Scientist: How does a nanobody grip a surface where aromatic and aliphatic side chains lie among charges of both signs? That is the problem at this site on a molybdate transport system regulatory protein from Hyphomicrobiales.

The target sequence is: MRALPDRATVRFMPSKLNKAGIRLRVFLDPDFAIGPGKAEILEGIRETGSIAAAGRRMNMSYKRAWLLVDTMNARFQQPLVETSRGGRSQGGARLTETGEQVLAHYRRMEVKAAEAVEEEMREMRALLRDMSEQK

The starting nanobody is: QVQLVESGGGLVQAGGSLRLSCTASGRNAGGYPYAWFRQAPGKEREFLATVGPSGAFRYYMDSVKGRFTISRDKGKNTVYLQMDSLKPEDTAVYYCTALSDFSDEWQYWGQGTQVTVSS

Colleague: It has to cover nonpolar patches while leaving charged groups access to water or a partner. All structures and outcomes here are computed predictions, not measurements. Numbering is sequential along each chain, without an antibody scheme. Replacements are always in the nanobody, and each design is compared with its parent, the best so far.

Scientist: What does Pro53→Arg + Ser54→Lys do?

Colleague: It gives a far poorer predicted binder. In the parent's CDR2, Pro53 rests against the target's helical Asp70, Thr71 and Ala74, and Ser54 hydrogen-bonds to that aspartate. Positive charges might seem suited to it, but no reliable pose emerges to explain the loss.

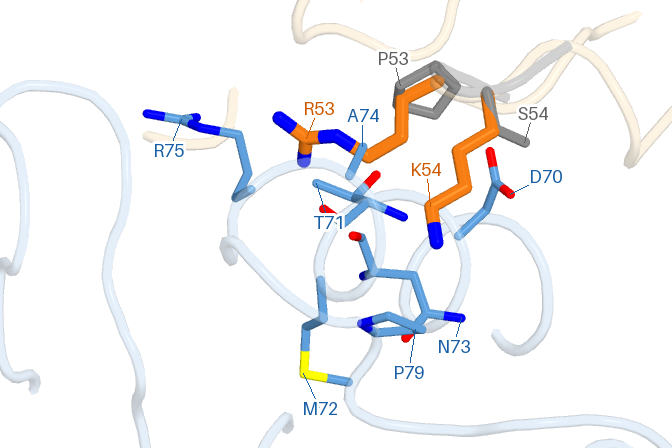
Pro53→Arg + Ser54→Lys is overlaid on the parent's pose near target Asp70, Thr71 and Ala74, with old side chains gray, new ones orange and target residues blue. Dashes in these pictures mark polar contacts in a single prediction; the description keeps to bonds found in a majority of the models.

Scientist: And Tyr32→Val + Phe57→Leu + Phe102→Tyr?

Colleague: That is predicted to be strongly deleterious. The parent's Tyr32 hydrogen-bonds to target Asp31, Phe57 covers target Tyr62, Lys63, Trp66 and Leu67, and Phe102 meets target Phe27 and Asp31. The new design cannot be placed with confidence, and no single replacement can be blamed.

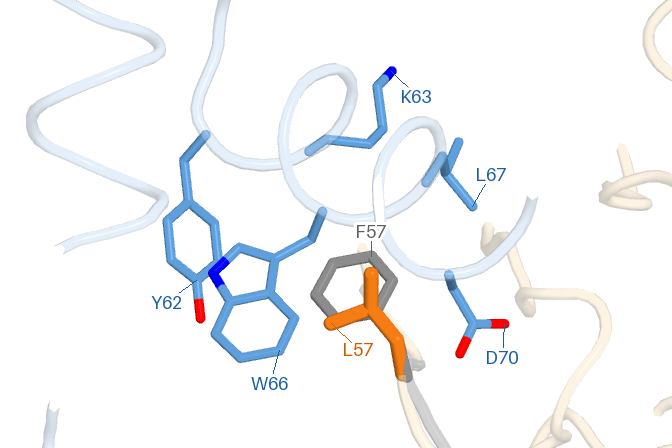
Phe57→Leu is overlaid on the parent's pose beside target Tyr62, Lys63, Trp66 and Leu67.

Scientist: What about Gly31→Leu + Tyr34→Ile + Asp101→Gly?

Colleague: This is a far better predicted binder and becomes the parent. In CDR3, Asp101 gives up a salt bridge to target Lys38, while Gly101 hydrogen-bonds through its backbone to that lysine and to the backbones of target Asp31 and Ala33. Glycine may let the main chain fit more closely. In CDR1, Leu31 leans on target Arg75, which glycine only grazes. Position 34 has no stable contact either way, though the credit cannot be divided.

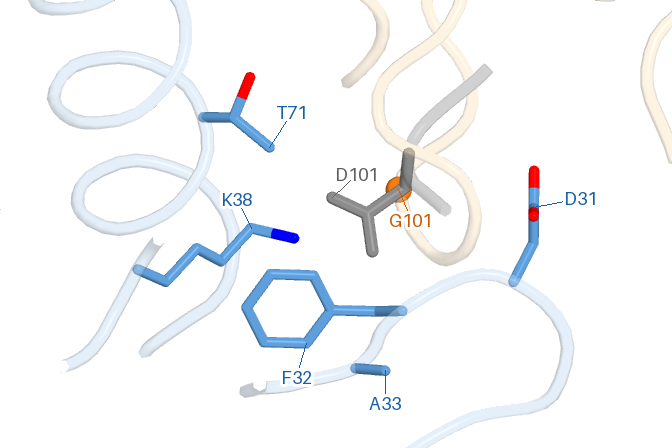
Asp101→Gly is shown with target Asp31, Phe32, Ala33 and Lys38.

Scientist: How does Tyr59→Trp + Phe102→Val fare?

Colleague: The pair is predicted to be beneficial and is carried forward. Trp59 in CDR2 reaches target Tyr62 as well as Lys63. Val102 retains target Phe27 and Asp31 and adds Phe32, while losing a backbone hydrogen bond to target Arg25. Either change in packing could contribute.

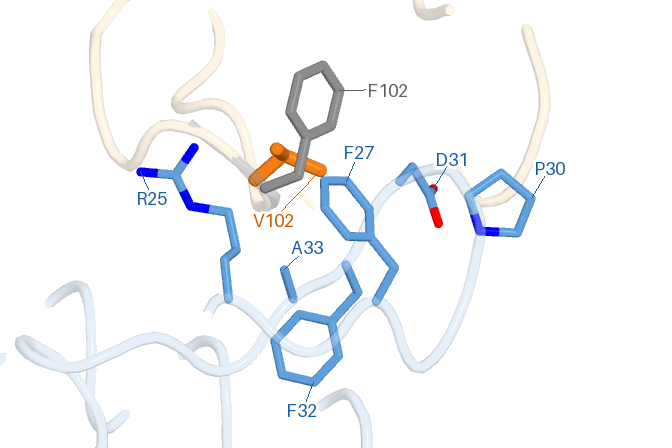
Phe102→Val is shown among target Arg25, Phe27, Asp31 and Phe32.

Scientist: What happens with Gly101→Asp + Val102→Phe + Ser103→Asp?

Colleague: Predicted binding is much poorer. Asp101 recovers its salt bridge to target Lys38, but the binder's Asp104 loses its own and pairs with target Arg64 instead. Phe102 adds contact with target Ala33, and Asp103 finds no lasting partner. The extra acids may disturb how CDR3 sits.

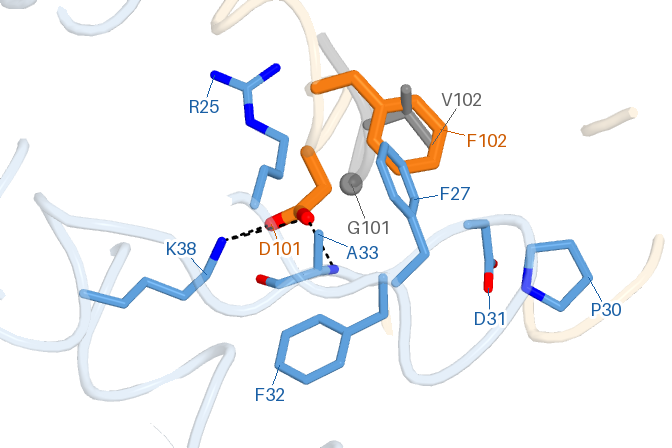
Val102→Phe + Gly101→Asp appears near target Phe27, Phe32 and Lys38, with the parent overlaid on the new pose.

Scientist: And Ala56→Gly + Leu99→Met?

Colleague: It is a better predicted binder, so it becomes the parent. Leu99 in CDR3 only brushes target Arg64, Leu67 and Leu68, whereas Met99 settles against Leu67, which the binder's Pro33 stops touching. Flexible methionine may fit that nonpolar surface better. Position 56 has no stable contact, but glycine could help indirectly.

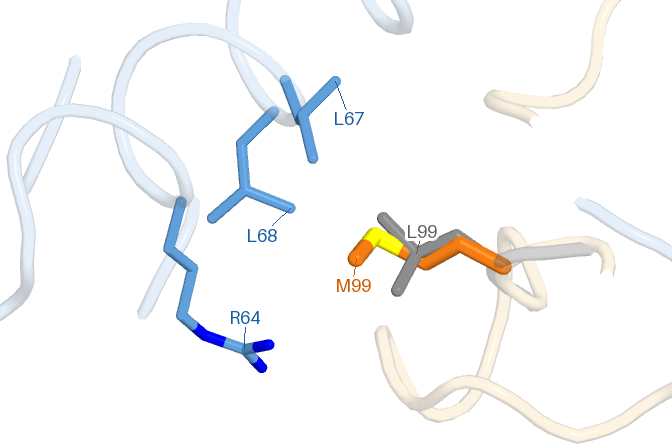
Leu99→Met is shown beside target Arg64, Leu67 and Leu68.

Scientist: What comes of Arg27→Tyr + Ser54→Ala + Gly55→Arg?

Colleague: The set is predicted to be neutral, so the parent stays. In CDR1, Tyr27 trades a salt bridge with target Asp29 for packing against Asp29 and Pro30. Ala54 loses a side-chain hydrogen bond to target Asp70 but lies against Asp70, Asn73 and Ala74, while Arg55 bonds to that aspartate through its backbone. Gains and losses may cancel.

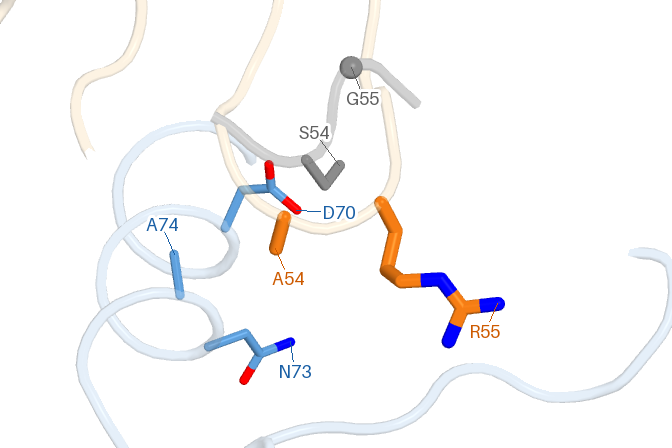
Ser54→Ala + Gly55→Arg is shown with target Asp70, Asn73 and Ala74.

Scientist: How about Trp59→Tyr + Val102→Trp?

Colleague: Predicted binding is about the same, and neither is kept. Tyr59 covers target Tyr62 and Lys63 as tryptophan does. Trp102 touches target Arg25, Phe27 and Asp31 and hydrogen-bonds to the last, so there appears to be room for a large ring.

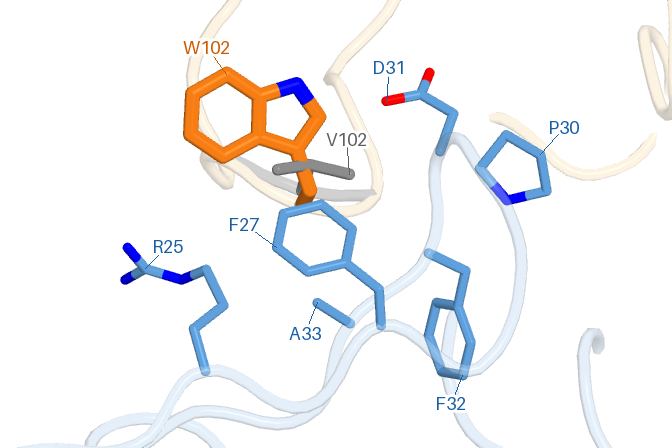
Val102→Trp appears near target Arg25, Phe27 and Asp31, with the parent overlaid on the new pose.

Scientist: And Arg58→Thr + Trp59→Tyr + Ser103→Thr?

Colleague: These are predicted to be neutral. Position 58 has no persistent target contact, Tyr59 preserves the packing, and either residue at 103 merely grazes target Arg64.

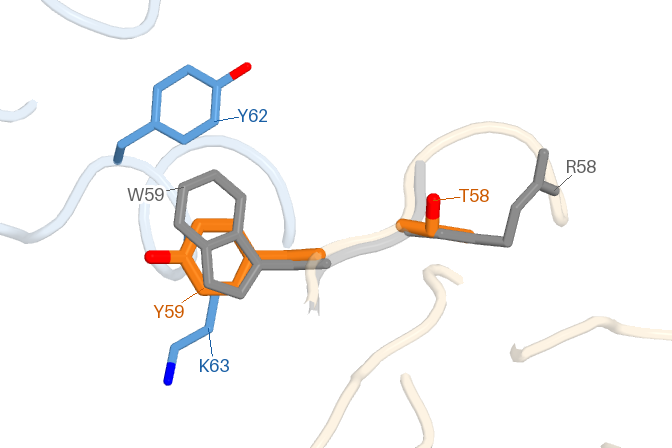
Trp59→Tyr + Arg58→Thr is shown beside target Tyr62 and Lys63.

Scientist: What does Gly30→Asp + Trp59→Tyr do?

Colleague: It yields a comparable predicted binder. Position 30 in CDR1 engages nothing consistently before or after. The binder's Asn28 loses its hydrogen bond to target Asp29, apparently at little cost.

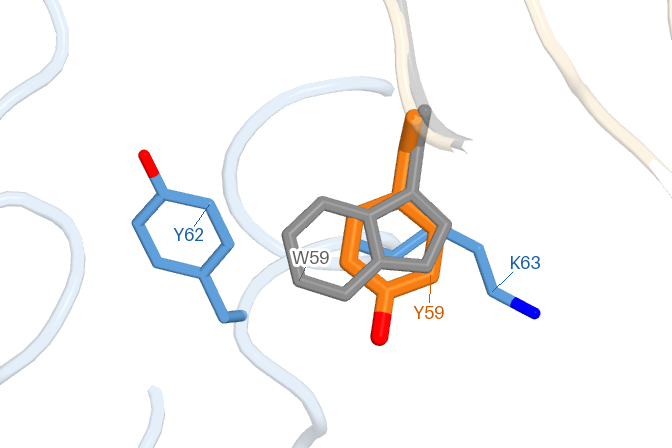
Trp59→Tyr is shown with target Tyr62 and Lys63.

Scientist: What about Tyr32→Leu + Trp59→Tyr + Gln107→Asp?

Colleague: The predicted effect is neutral. Leu32 gives up tyrosine's hydrogen bond and packing with target Asp31, while the binder's Pro33 regains target Leu67, perhaps compensating. Position 107 in CDR3 has no regular partner in either design.

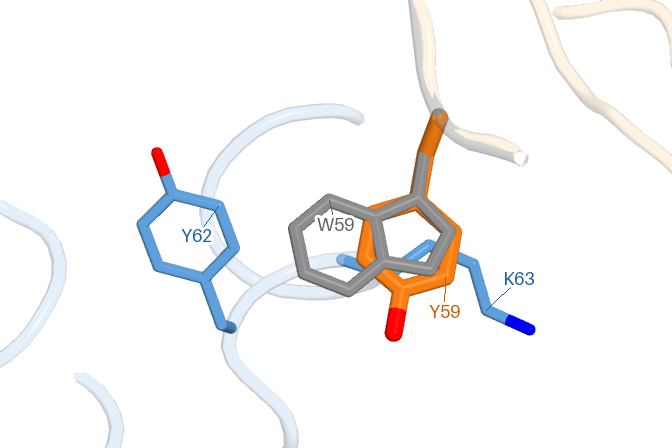
Trp59→Tyr appears beside target Tyr62 and Lys63, with the parent overlaid on the new pose.

Scientist: How does Trp59→Tyr + Ser100→Asp + Ser103→Thr compare?

Colleague: It is level with the parent as a predicted binder. Neither CDR3 replacement makes a firm contact, and although the binder's Val102 picks up target Ala33, no net benefit follows.

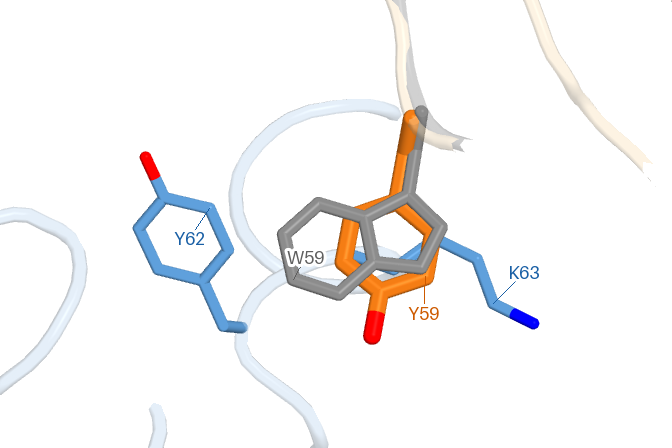
Trp59→Tyr is drawn against target Tyr62 and Lys63.

Scientist: And Arg27→Phe + Phe57→Ile + Gly101→Tyr?

Colleague: Together they are predicted to be strongly deleterious. Phe27 in the binder loses the salt bridge to target Asp29. Ile57 touches target Trp66 and Asp70 but abandons Tyr62, Lys63 and Leu67. Tyr101 reaches target Phe32, Thr71 and Arg75, yet loses the backbone pairing with Ala33. Any of these losses could matter.

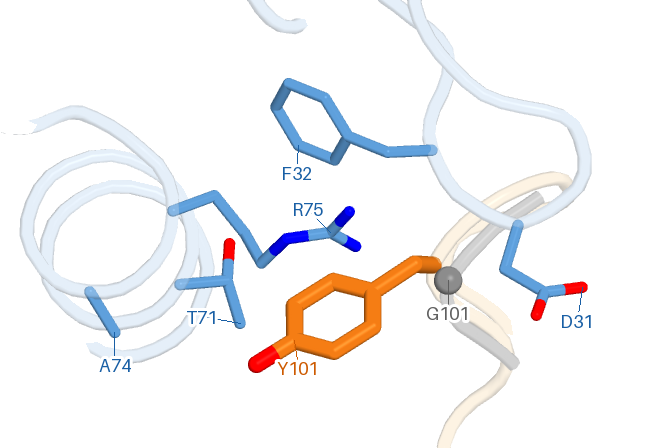
Gly101→Tyr appears near target Phe32, Thr71 and Arg75, with the parent overlaid on the new pose.

Scientist: What happens with Pro53→Ile + Gly101→Asp?

Colleague: The result is a far poorer predicted binder. Ile53 still meets the same helix, and Asp101 keeps its backbone bonds and adds a salt bridge to target Arg75. CDR1 loses some contact with target Asp29 and Asp31, but so do neutral designs, so the contacts explain little. Proline and glycine may matter for loop shape.

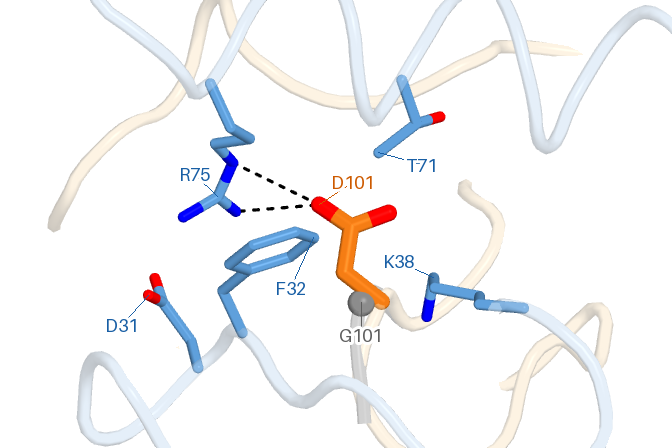
Gly101→Asp is shown with target Phe32, Lys38, Thr71 and Arg75.

Scientist: How about Leu31→Tyr + Trp59→Tyr + Ser100→Asp?

Colleague: Predicted binding is essentially unchanged. Tyr31 keeps contact with target Arg75 and extends to Ala74, Tyr59 holds the same neighbours, and Asp100 remains without a stable partner.

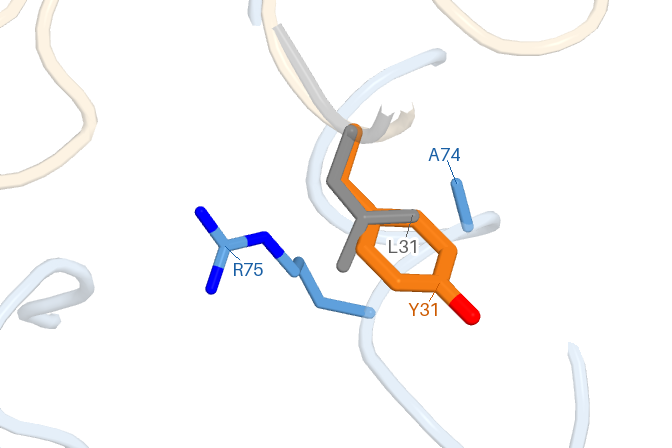
Leu31→Tyr appears beside target Ala74 and Arg75, with the parent overlaid on the new pose.

Scientist: And Gly52→Val + Phe57→Val + Met99→Ile?

Colleague: That combination is predicted to be highly deleterious. Val52 presses on target Asp70 and Ile99 retains target Leu67, but Val57 loses the ring's whole helical patch. The binder's Phe47 and Thr50 also leave target Lys63, while Arg58 and Trp59 move onto target Trp66. This suggests a shifted CDR2, which a new salt bridge from Arg58 to target Asp70 does not rescue.

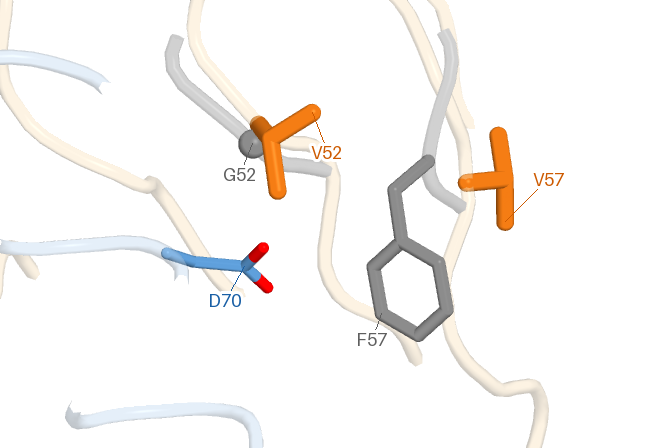
Phe57→Val + Gly52→Val appears near target Asp70, with the parent overlaid on the new pose.

Scientist: Which design is best overall?

Colleague: The one carrying Gly31→Leu + Tyr34→Ile + Ala56→Gly + Tyr59→Trp + Leu99→Met + Asp101→Gly + Phe102→Val. It is a far better predicted binder than the start, with a confidently modelled interface.

Its sequence is: QVQLVESGGGLVQAGGSLRLSCTASGRNAGLYPIAWFRQAPGKEREFLATVGPSGGFRWYMDSVKGRFTISRDKGKNTVYLQMDSLKPEDTAVYYCTAMSGVSDEWQYWGQGTQVTVSS

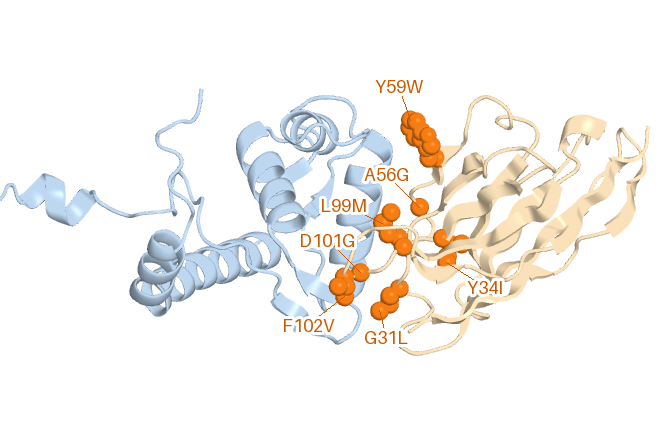
The whole final complex shows the target in pale blue and the binder in pale orange, with side chains that differ from the start as orange spheres.

Scientist: So what does this target want from a binder?

Colleague: The predictions favor nonpolar cover for its helical face: Phe57 across target Tyr62, Lys63, Trp66 and Leu67, tryptophan or tyrosine at 59, Met99 on target Leu67, and leucine or tyrosine at 31 against target Arg75. They also favor Pro53 beside target Asp70, and Gly101 offering its backbone to target Ala33 and Lys38. Next to it, valine or tryptophan at 102 covers target Phe27, while Asp104 and Glu105, never varied, pair with target Lys38 and Arg64.

They disfavor designs that put an aliphatic residue at 57, replace Pro53, or give 101 a side chain, though each of those replacements comes with others, so its role is inferred. An added salt bridge is no assurance of better predicted binding; packing and backbone fit appear to count for more.